The surface that this antibody Fv covered on its target, a NIPSNAP family protein from Oscillospiraceae, had three parts: a stretch of β-strand, a helical face rich in aromatic side chains, and an acidic patch where a helix ran into a loop.

Target sequence: MYELRIYHINPGKLDLVVQRFEQHTFHIFERLGIQVVDFWVDCSGDDTLYYIVKWADKAEMDEKWGLFVDDAEWKAAYADSEKDGETVHTIENHLMERLAGAPQNWA

Starting design: VH: EVQLVQSGRGLVRPGGSLRLSCAASGFTFSTSPMSWVRQGPGMGLEWVSTIYNNGGSTYYVDSVKGRFTISRDNSKDTLFLHMTSLRAEDTAVYYCAKVTNYEGQYYSLDSWGQGTLVTVSS VL: DIVMTQSPSTLSASVGDRVTITCRASQSLFIFLAWYQQKPGKAPKLLMYKAKYLHTGVPSRFSGSGSGTEFTLTISSLQTDDFATYYCQKIVGTPWTFGPGTKVEIK

A model of the two together, with the target as the first chain:
């Protein structure tokens, strides 16, 4: 099971969100065992961040997101990033399966 | 403009069943989680259920687990609550609400339907 | 399950008064608290999210503060339109529990 996450970021806040991910979020995902496929930013100049998470099932997804929102490092990083206003306005999440027979093209 | 238009009122005997609907417009329904919240006569608000935008994840308050089923039809922009084994304590106004997801798995109920009165009495 | 309380349960005030409503949680919510306003016979309306951010269209006389286990909604100068019941809500991790409400009445 896969989850596509789309972060709709407030104007002028993209670099701040990217820095928070690079400095904290990537490490937190590794520590909590949250398996990310990859991360992308929108090429057209929209303030949008994309990433895909691989989940065994709904139970793992619910457990791991619970651990993430309770994580002390994340809370501190989030509060610091929001000291001058809201950074991420909203997110979308979509639960997905790989197409049957799709080749594995990632290294 | 976000609009959530709910089905009319329902009167049901204890042990009966009822299906509520909520028609959405003014936003991309398939990208928003949706919730049901109820309010008993003279009572405060009680969260009942939430469904993810693709229907893959559903959540319920303990008092309705096994009796209520939340569902959605993204092709018709419609949210449903299927209620079975209804009890007198399920008597309430039932609101549908649009969920906005913020970073950190934080949510808000930022748009609400007009409410549907469900009365469970013999 | 997290217990949510509000104080006072009922508050009598006059137009122009400064009104303060308190919400307490039995466990830390960090900043993940929402506030709602409900008038008799009407659906609730979102006032504030993430403890301190105003929802679109909410008058600036409303403000919110707090983190952890104690949160405050303040109306700086009460208007006739503000006589209503106010609910806080924990909306991180299920269940998404509401507080019991605070009714603001005309004195």
């Amino acid at each position: 099971m896969y989850e596509l996450r789309i972060y709709h970021i407030n104007p002028g806040k993209l670099d701040l969100v990217v820095q928070r991910f690079e400095q904290h979020t990537f490490h937190i995902f590794e520590r909590l065992g949250i398996q990310v496929v990859d991360f992308w930013v929108d090429c057209s100049g929209d303030d949008t961040l994309y990433y895909i998470v691989k989940w065994a099932d709904k139970a793992e997804m619910d457990e791991k997101w619970g651990l993430f929102v309770d994580d002390a490092e994340w809370k501190a990083a989030y509060a610091d990033s929001e000291k001058d206003g809201e950074t991420v306005h909203t997110i979308e999440n979509h639960l997905m399966e790989r197409l049957a027979g799709a080749p594995q093209n990632w290294a | 403009e976000v609009q959530l238009v709910q089905s009319g009122r329902g009167l049901v005997r204890p042990g009966g069943s009822l299906r509520l609907s909520c028609a959405a417009s003014g936003f991309t329904f398939s990208t928003s989680p949706m919730s049901w919240v109820r309010q008993g006569p003279g009572m405060g608000l009680e969260w009942v259920s939430t469904i993810y935008n693709n229907g893959g994840s559903t959540y319920y308050v303990d008092s309705v687990k096994g009796r209520f089923t939340i569902s959605r039809d993204n092709s018709k922009d419609t949210l449903f609550l299927h209620m079975t084994s209804l009890r007198a304590e399920d008597t309430a106004v039932y609101y549908c609400a649009k969920v906005t997801n913020y970073e950190g798995q934080y949510y808000s109920l930022d748009s609400w339907g007009q409410g549907t009165l469900v009365t469970v009495s013999s | 399950d997290i217990v949510m309380t509000q104080s006072p349960s009922t508050l009598s005030a006059s137009v122009g008064d400064r009104v303060t409503i308190t919400c307490r949680a039995s466990q830390s919510l960090f900043i993940f608290l929402a506030w709602y306003q409900q008038k008799p016979g009407k659906a609730p309306k979102l006032l504030m999210y993430k403890a301190k951010y105003l929802h679109t269209g909410v008058p600036s006389r409303f403000s919110g503060s707090g983190s952890g286990t104690e949160f405050t909604l303040t109306i700086s100068s009460l208007q006739t339109d503000d006589f209503a019941t106010y609910y806080c809500q924990k909306i991180v991790g299920t269940p998404w529990t509401f507080g019991p409400g605070t009714k603001v009445e005309i004195k």

Numbering runs sequentially along each chain. All structures and binding effects here were computed, and none was measured. Each trial made swaps in the best design so far, called the reference.

In trial 1, the modeled complex suggested that heavy-chain T31N/E103L with light-chain Y53R greatly loosened binding. No reliable pose emerged. Heavy-chain E103 had formed a salt bridge with target R20, and light-chain Y53 had hydrogen-bonded to target E82. Leucine cannot pair with a charge, but the three swaps could not be judged separately.

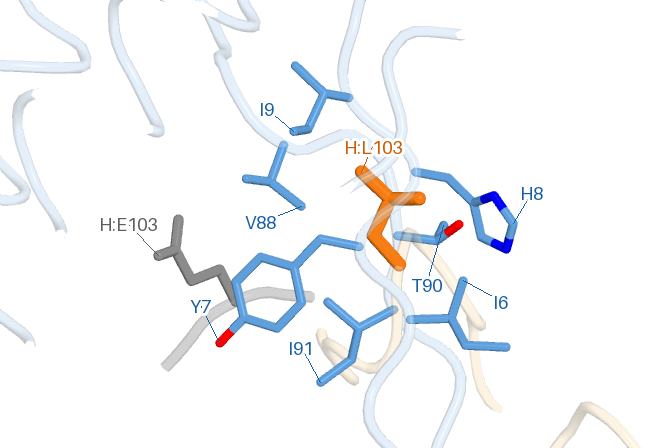
Heavy-chain E103L laid onto the earlier pose near target Y7, V88 and I91, with the old side chain gray, the new one orange and the target blue. The close-ups each come from a single predicted structure, whose polar contacts are dashed; some don't hold up in repeat predictions, and the text doesn't count them.

In trial 2, predicted binding after heavy-chain S57K with light-chain F30Q/K50Y fell far below the reference. The model could not place the antibody with confidence. Light-chain K50 had paired with target E82 and E86, and heavy-chain S57 had rested against target K58. Removing a positive charge beside acids and adding one beside a lysine may both have hurt.

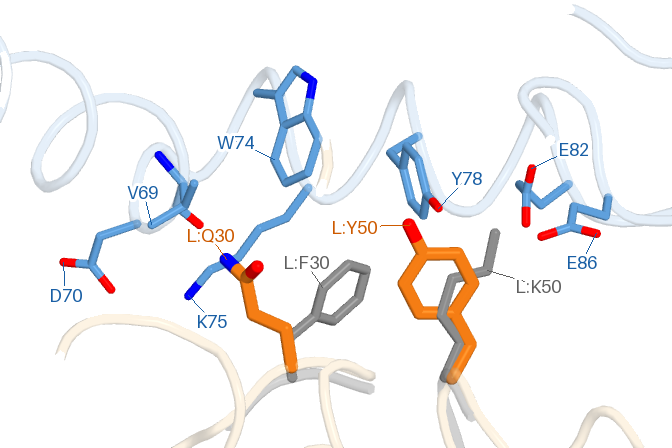
Light-chain K50Y and F30Q laid onto the earlier pose near target K75, Y78, E82 and E86.

In trial 3, heavy-chain Y102H/Q105Y with light-chain K52S left the binder about as sticky in the prediction. The histidine hydrogen-bonded to the backbone of target H89. The new tyrosine kept contact with target W65 and exchanged V69 for a hydrogen bond to D62. These additions brought no net gain, and the reference stayed.

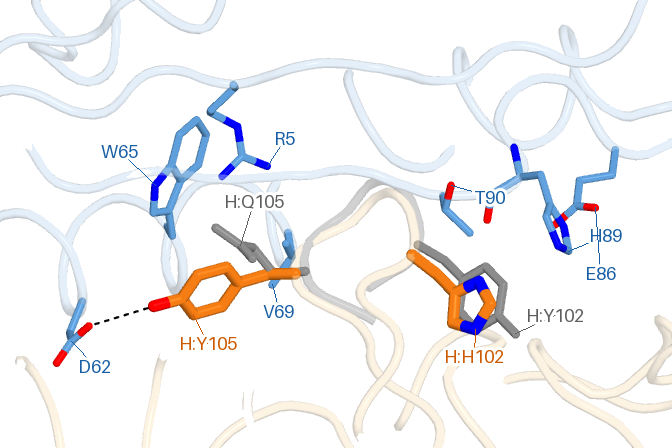
Heavy-chain Q105Y and Y102H near target D62, W65, V69 and H89.

In trial 4, with heavy-chain T31S and light-chain Y53K/V92L, the binder was expected to bind far less tightly. Its pose was uncertain. Lysine might seem suited to target E82 and E86, but light-chain Y53 had offered them a hydroxyl and a flat ring, and charge may have been a poor substitute.

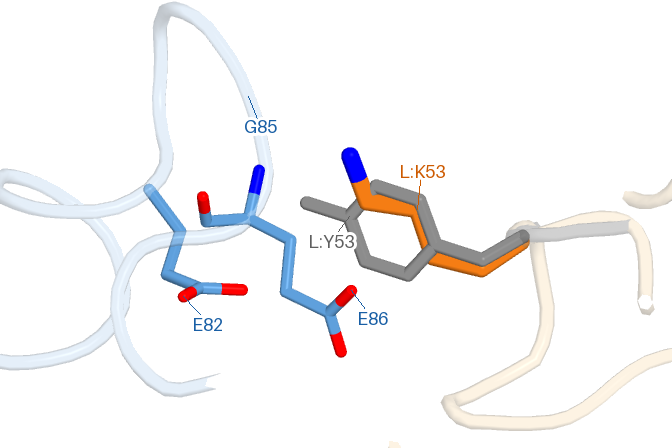
Light-chain Y53K laid onto the earlier pose near target E82, G85 and E86.

In trial 5, the variant with heavy-chain T31W and light-chain F30E/Y53N performed far worse than the reference in the model. No dependable complex was available to inspect. The swaps put a bulky ring where threonine had met target H94, and removed the aromatic side chains that had lain against target K75, Y78 and E86.

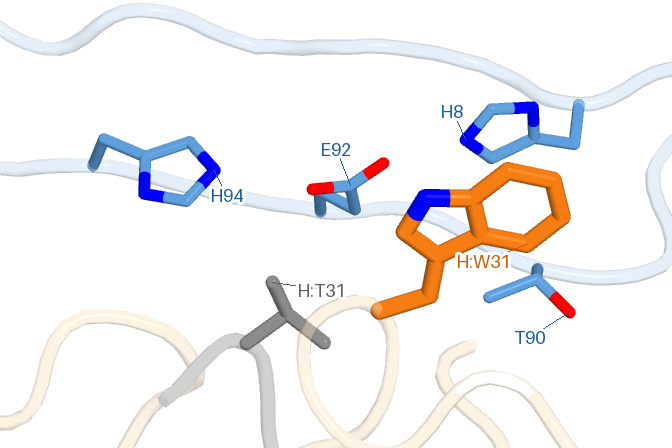
Heavy-chain T31W near target E92 and H94.

In trial 6, heavy-chain S30R/Y102H/Q105P left predicted binding potency about unchanged. The arginine only grazed target H94, and the histidine again reached the backbone of target H89. Proline kept the contact with target V69 but lost W65. Heavy-chain positions 102 and 105 appeared tolerant of quite different side chains.

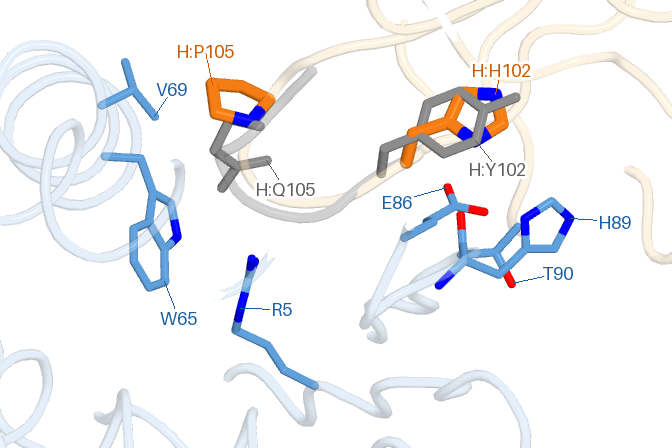
Heavy-chain Y102H and Q105P near target W65, V69 and H89.

In trial 7, modeling suggested that heavy-chain Y52H/N54D with light-chain K50R probably loosened binding. The histidine gained a hydrogen bond to target N93, and the aspartate stayed against L95. Arginine kept the salt bridge to target E86 and reached the V88 backbone, but lost E82. Heavy-chain E103 also lost its packing against target Y78 and V88, which may have outweighed the new bonds.

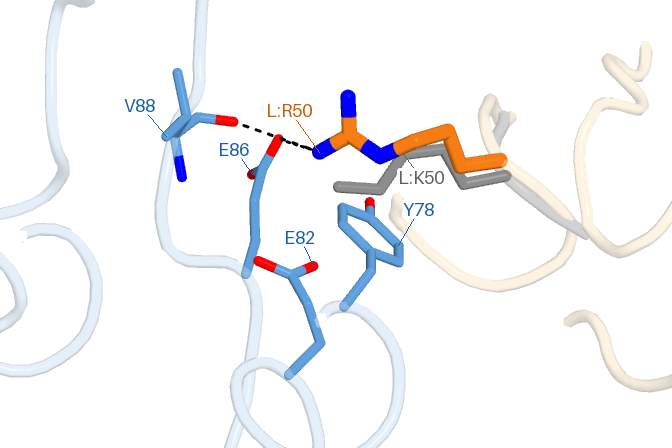
Light-chain K50R near target Y78, E82, E86 and V88.

In trial 8, computed binding after heavy-chain Y59L/Y102L with light-chain F32L moved neither clearly up nor down. Heavy-chain position 59 lost its hydrogen bond to target D62, light-chain position 32 let go of target W74 and Y78, and heavy-chain position 102 remained marginal. None of the three rings seemed essential.

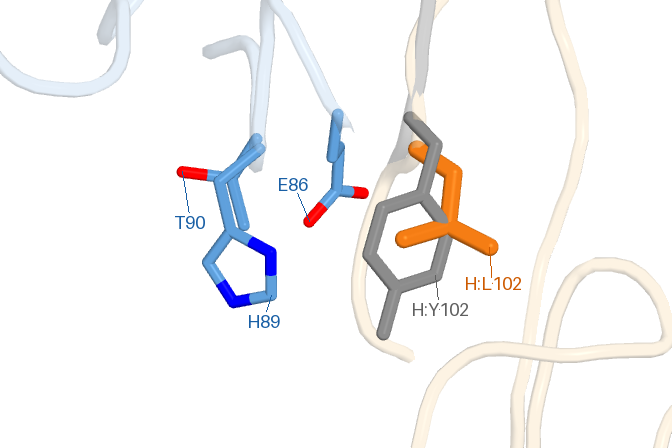
Heavy-chain Y102L near target E86, H89 and T90.

In trial 9, heavy-chain N53P made the binder less sticky in the prediction. The asparagine had hydrogen-bonded to the backbone of target N93, which proline could not do, and heavy-chain Q105 lost contact with target V69. The lone swap apparently gave up contacts with nothing to compensate.

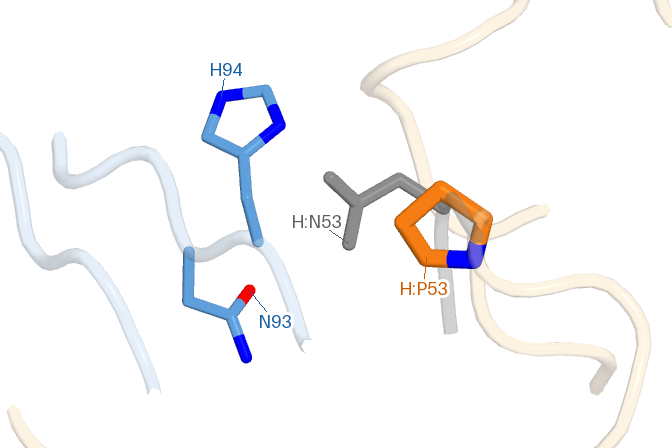
Heavy-chain N53P near target N93 and H94.

In trial 10, with heavy-chain N53P/T58S/G104P, the binder was expected to bind more tightly. Neither P53 nor S58 held a steady contact. Where glycine had only brushed the target, heavy-chain P104 nestled against target F68, V69 and W74, and its backbone hydrogen-bonded to R5. Heavy-chain Q105 also bonded to target R5, and light-chain Y49 to target H89.

Proline adds a nonpolar ring and restricts a loop, both plausible advantages in this hydrophobic niche. Since N53P alone had scored worse, G104P was the likeliest source of the gain, though it was not separated from T58S. All three swaps entered the new reference.

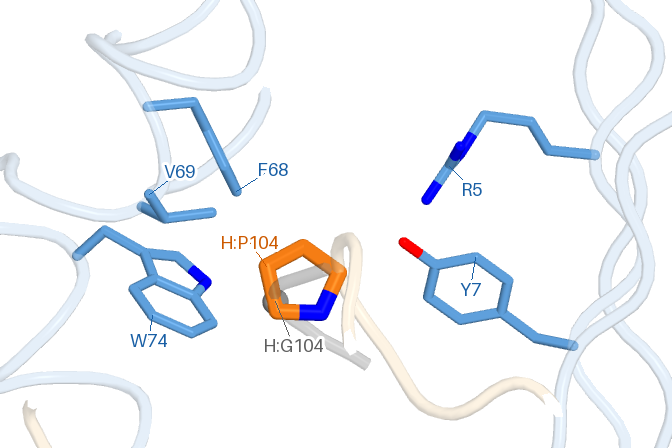
Heavy-chain G104P near target R5, F68, V69 and W74.

In trial 11, the variant with heavy-chain T31K/E103Y and light-chain F30E performed worse than the reference in the model. The pose shifted. The lysine found the backbone of target N93, and the new glutamate touched target K75 and A76. The tyrosine lay against target W65, abandoning the R20 salt bridge, and heavy-chain N101 lost its backbone pairing with target I91. The new contacts apparently did not replace those anchors.

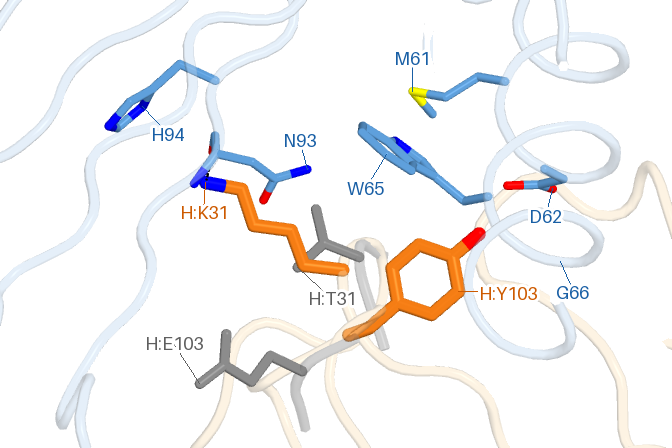
Heavy-chain E103Y and T31K near target W65, N93 and H94, with the old binder laid onto the new pose.

In trial 12, heavy-chain P33Y made the binder neither more nor less potent at binding, as predicted. Proline had made no steady contact, whereas tyrosine reached target N93, and heavy-chain Y52 settled against target M61 and L95. More contact did not itself improve the result, and the swap was not kept.

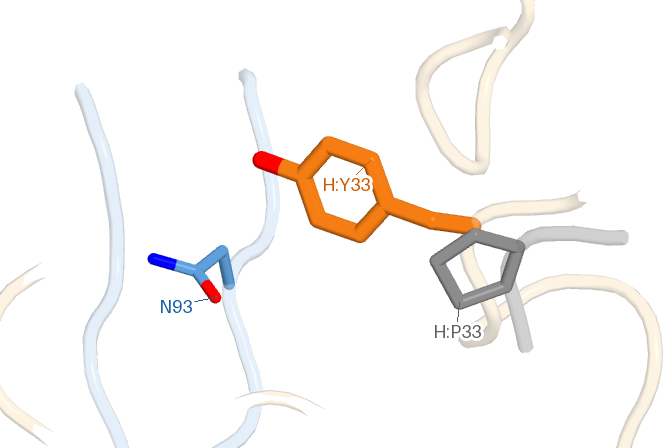
Heavy-chain P33Y near target N93.

In trial 13, modeling suggested that light-chain F30L/I31V/Y53T greatly loosened binding. The complex had no trustworthy pose. All three side chains became smaller: F30 and I31 had covered target Y78, and Y53 had lain over target G85 and E86. Keeping positions 30 and 31 hydrophobic was not enough in this combination.

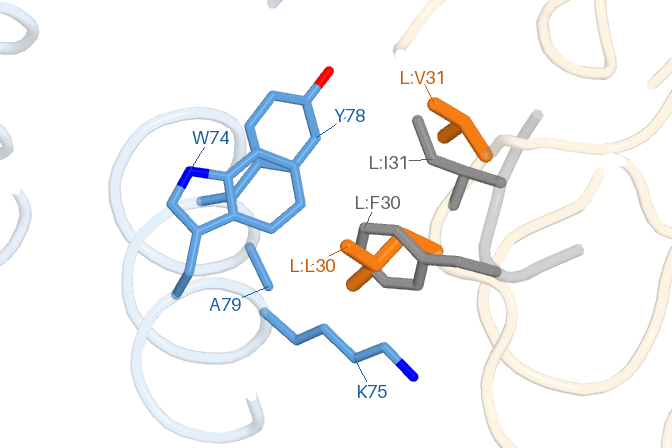
Light-chain F30L and I31V near target W74, K75 and Y78.

In trial 14, predicted binding after heavy-chain E103Y with light-chain F30Y/Y53L dropped sharply. The placement was again unreliable. F30Y kept an aromatic ring, but the other swaps removed the charge facing target R20 and the hydroxyl facing target E82, either of which could have mattered.

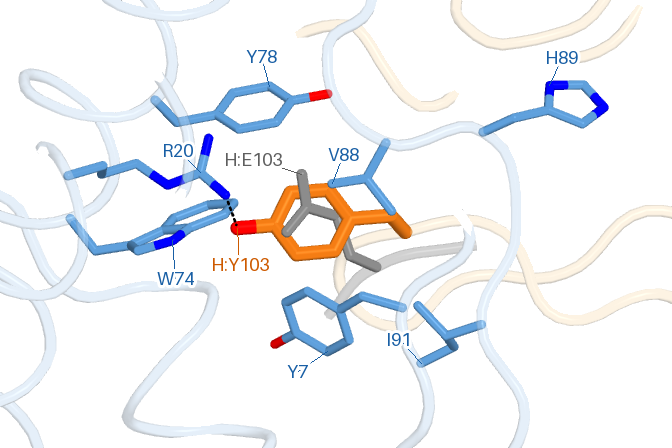
Heavy-chain E103Y near target Y7, R20, Y78 and V88.

In trial 15, heavy-chain T31S left the modeled binder about as sticky as the reference. Losing the methyl group reduced packing on target H94 to a light touch, at no evident cost. This suggested that the light-chain swaps had driven the decline in trial 4.

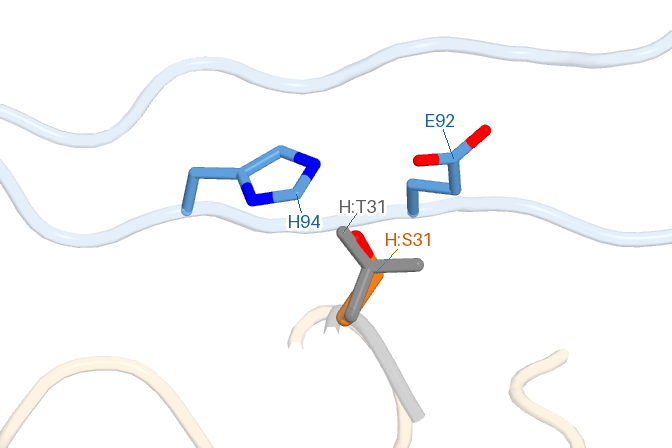
Heavy-chain T31S near target E92 and H94.

In trial 16, with light-chain F32A, the binder was expected to bind more tightly. Alanine gave up the ring's contact with target W74, and light-chain K50 lost its salt bridge to target E82. Meanwhile heavy-chain Y106 packed against target W74, heavy-chain Y59 against D62, and light-chain V92 against V69. Removing bulk may have let neighboring loops settle, although leucine here had brought no gain in an earlier combination. This variant became the reference.

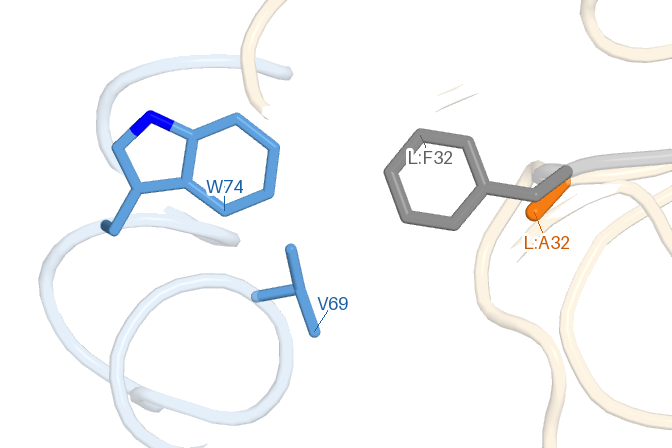
Light-chain F32A near target V69 and W74.

In trial 17, the variant with heavy-chain N101Q/E103S and light-chain A32F performed far worse in the model. Glutamine preserved the backbone pairing with target I91 but lost the bond to N93. Serine was too short to maintain the contacts with target Y7, R20, Y78 and V88. The restored phenylalanine met target W74, while heavy-chain P104 lost both W74 and R5. The damage probably went beyond undoing the previous gain.

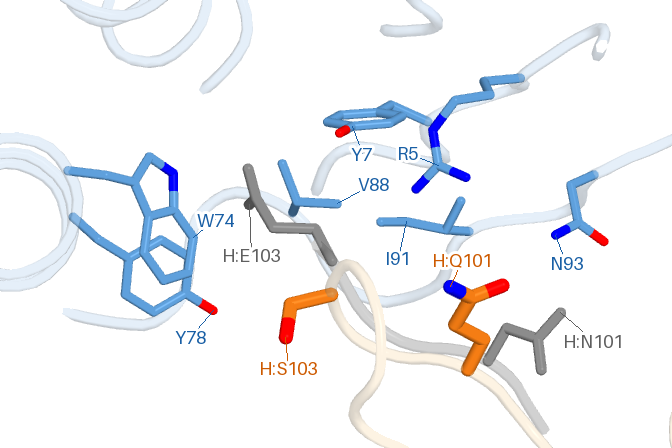
Heavy-chain E103S and N101Q near target Y7, Y78, I91 and N93.

In trial 18, heavy-chain P33Y/Y52N/T100I made the binder more potent at binding in the prediction. Tyrosine lay against target N93, asparagine brushed L95, and isoleucine kept the contact with T90 using a larger nonpolar side chain. Heavy-chain S57 and Y59 gained packing on target K58, and heavy-chain Q105 bonded to target N93, although heavy-chain Y106 left target W74. P33Y alone had been neutral earlier, so the gain may have needed the other swaps. All three were kept.

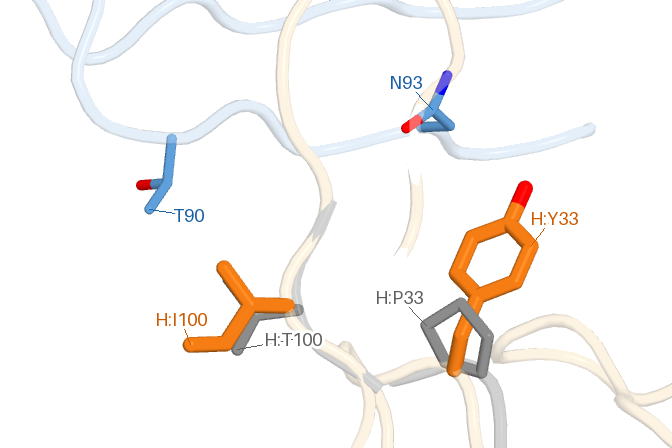
Heavy-chain T100I and P33Y near target T90 and N93.

That variant was the best overall, with a confidently modeled interface and far better predicted binding than the start. It carried heavy-chain P33Y/Y52N/N53P/T58S/T100I/G104P and light-chain F32A.

Final design: VH: EVQLVQSGRGLVRPGGSLRLSCAASGFTFSTSYMSWVRQGPGMGLEWVSTINPNGGSSYYVDSVKGRFTISRDNSKDTLFLHMTSLRAEDTAVYYCAKVINYEPQYYSLDSWGQGTLVTVSS VL: DIVMTQSPSTLSASVGDRVTITCRASQSLFIALAWYQQKPGKAPKLLMYKAKYLHTGVPSRFSGSGSGTEFTLTISSLQTDDFATYYCQKIVGTPWTFGPGTKVEIK

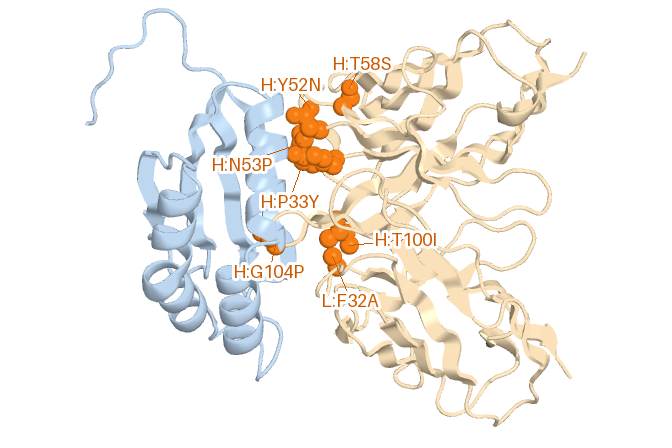
The final complex, with the target pale blue, the binder pale orange and side chains that differ from the start as orange spheres.

For this target, the predictions favored an interface centered on the third heavy-chain loop. There, N101 paired with the backbone of target I91, E103 supplied a long acidic side chain for target R20, and P104 set a compact nonpolar ring against target F68, V69 and W74. Along the target strand, heavy-chain Y33 and I100 covered N93 and T90.

On the light chain, the predictions favored aromatic F30 against target Y78, positive K50 beside target E86, the ring and hydroxyl of Y53 over the acidic patch, and a small residue at position 32. Heavy-chain positions 102 and 105 allowed more freedom. The swaps to avoid were replacements of heavy-chain E103 or light-chain F30, K50 or Y53. Every variant containing one was predicted to bind less well, tentatively so for K50R, though none of these swaps was tested alone.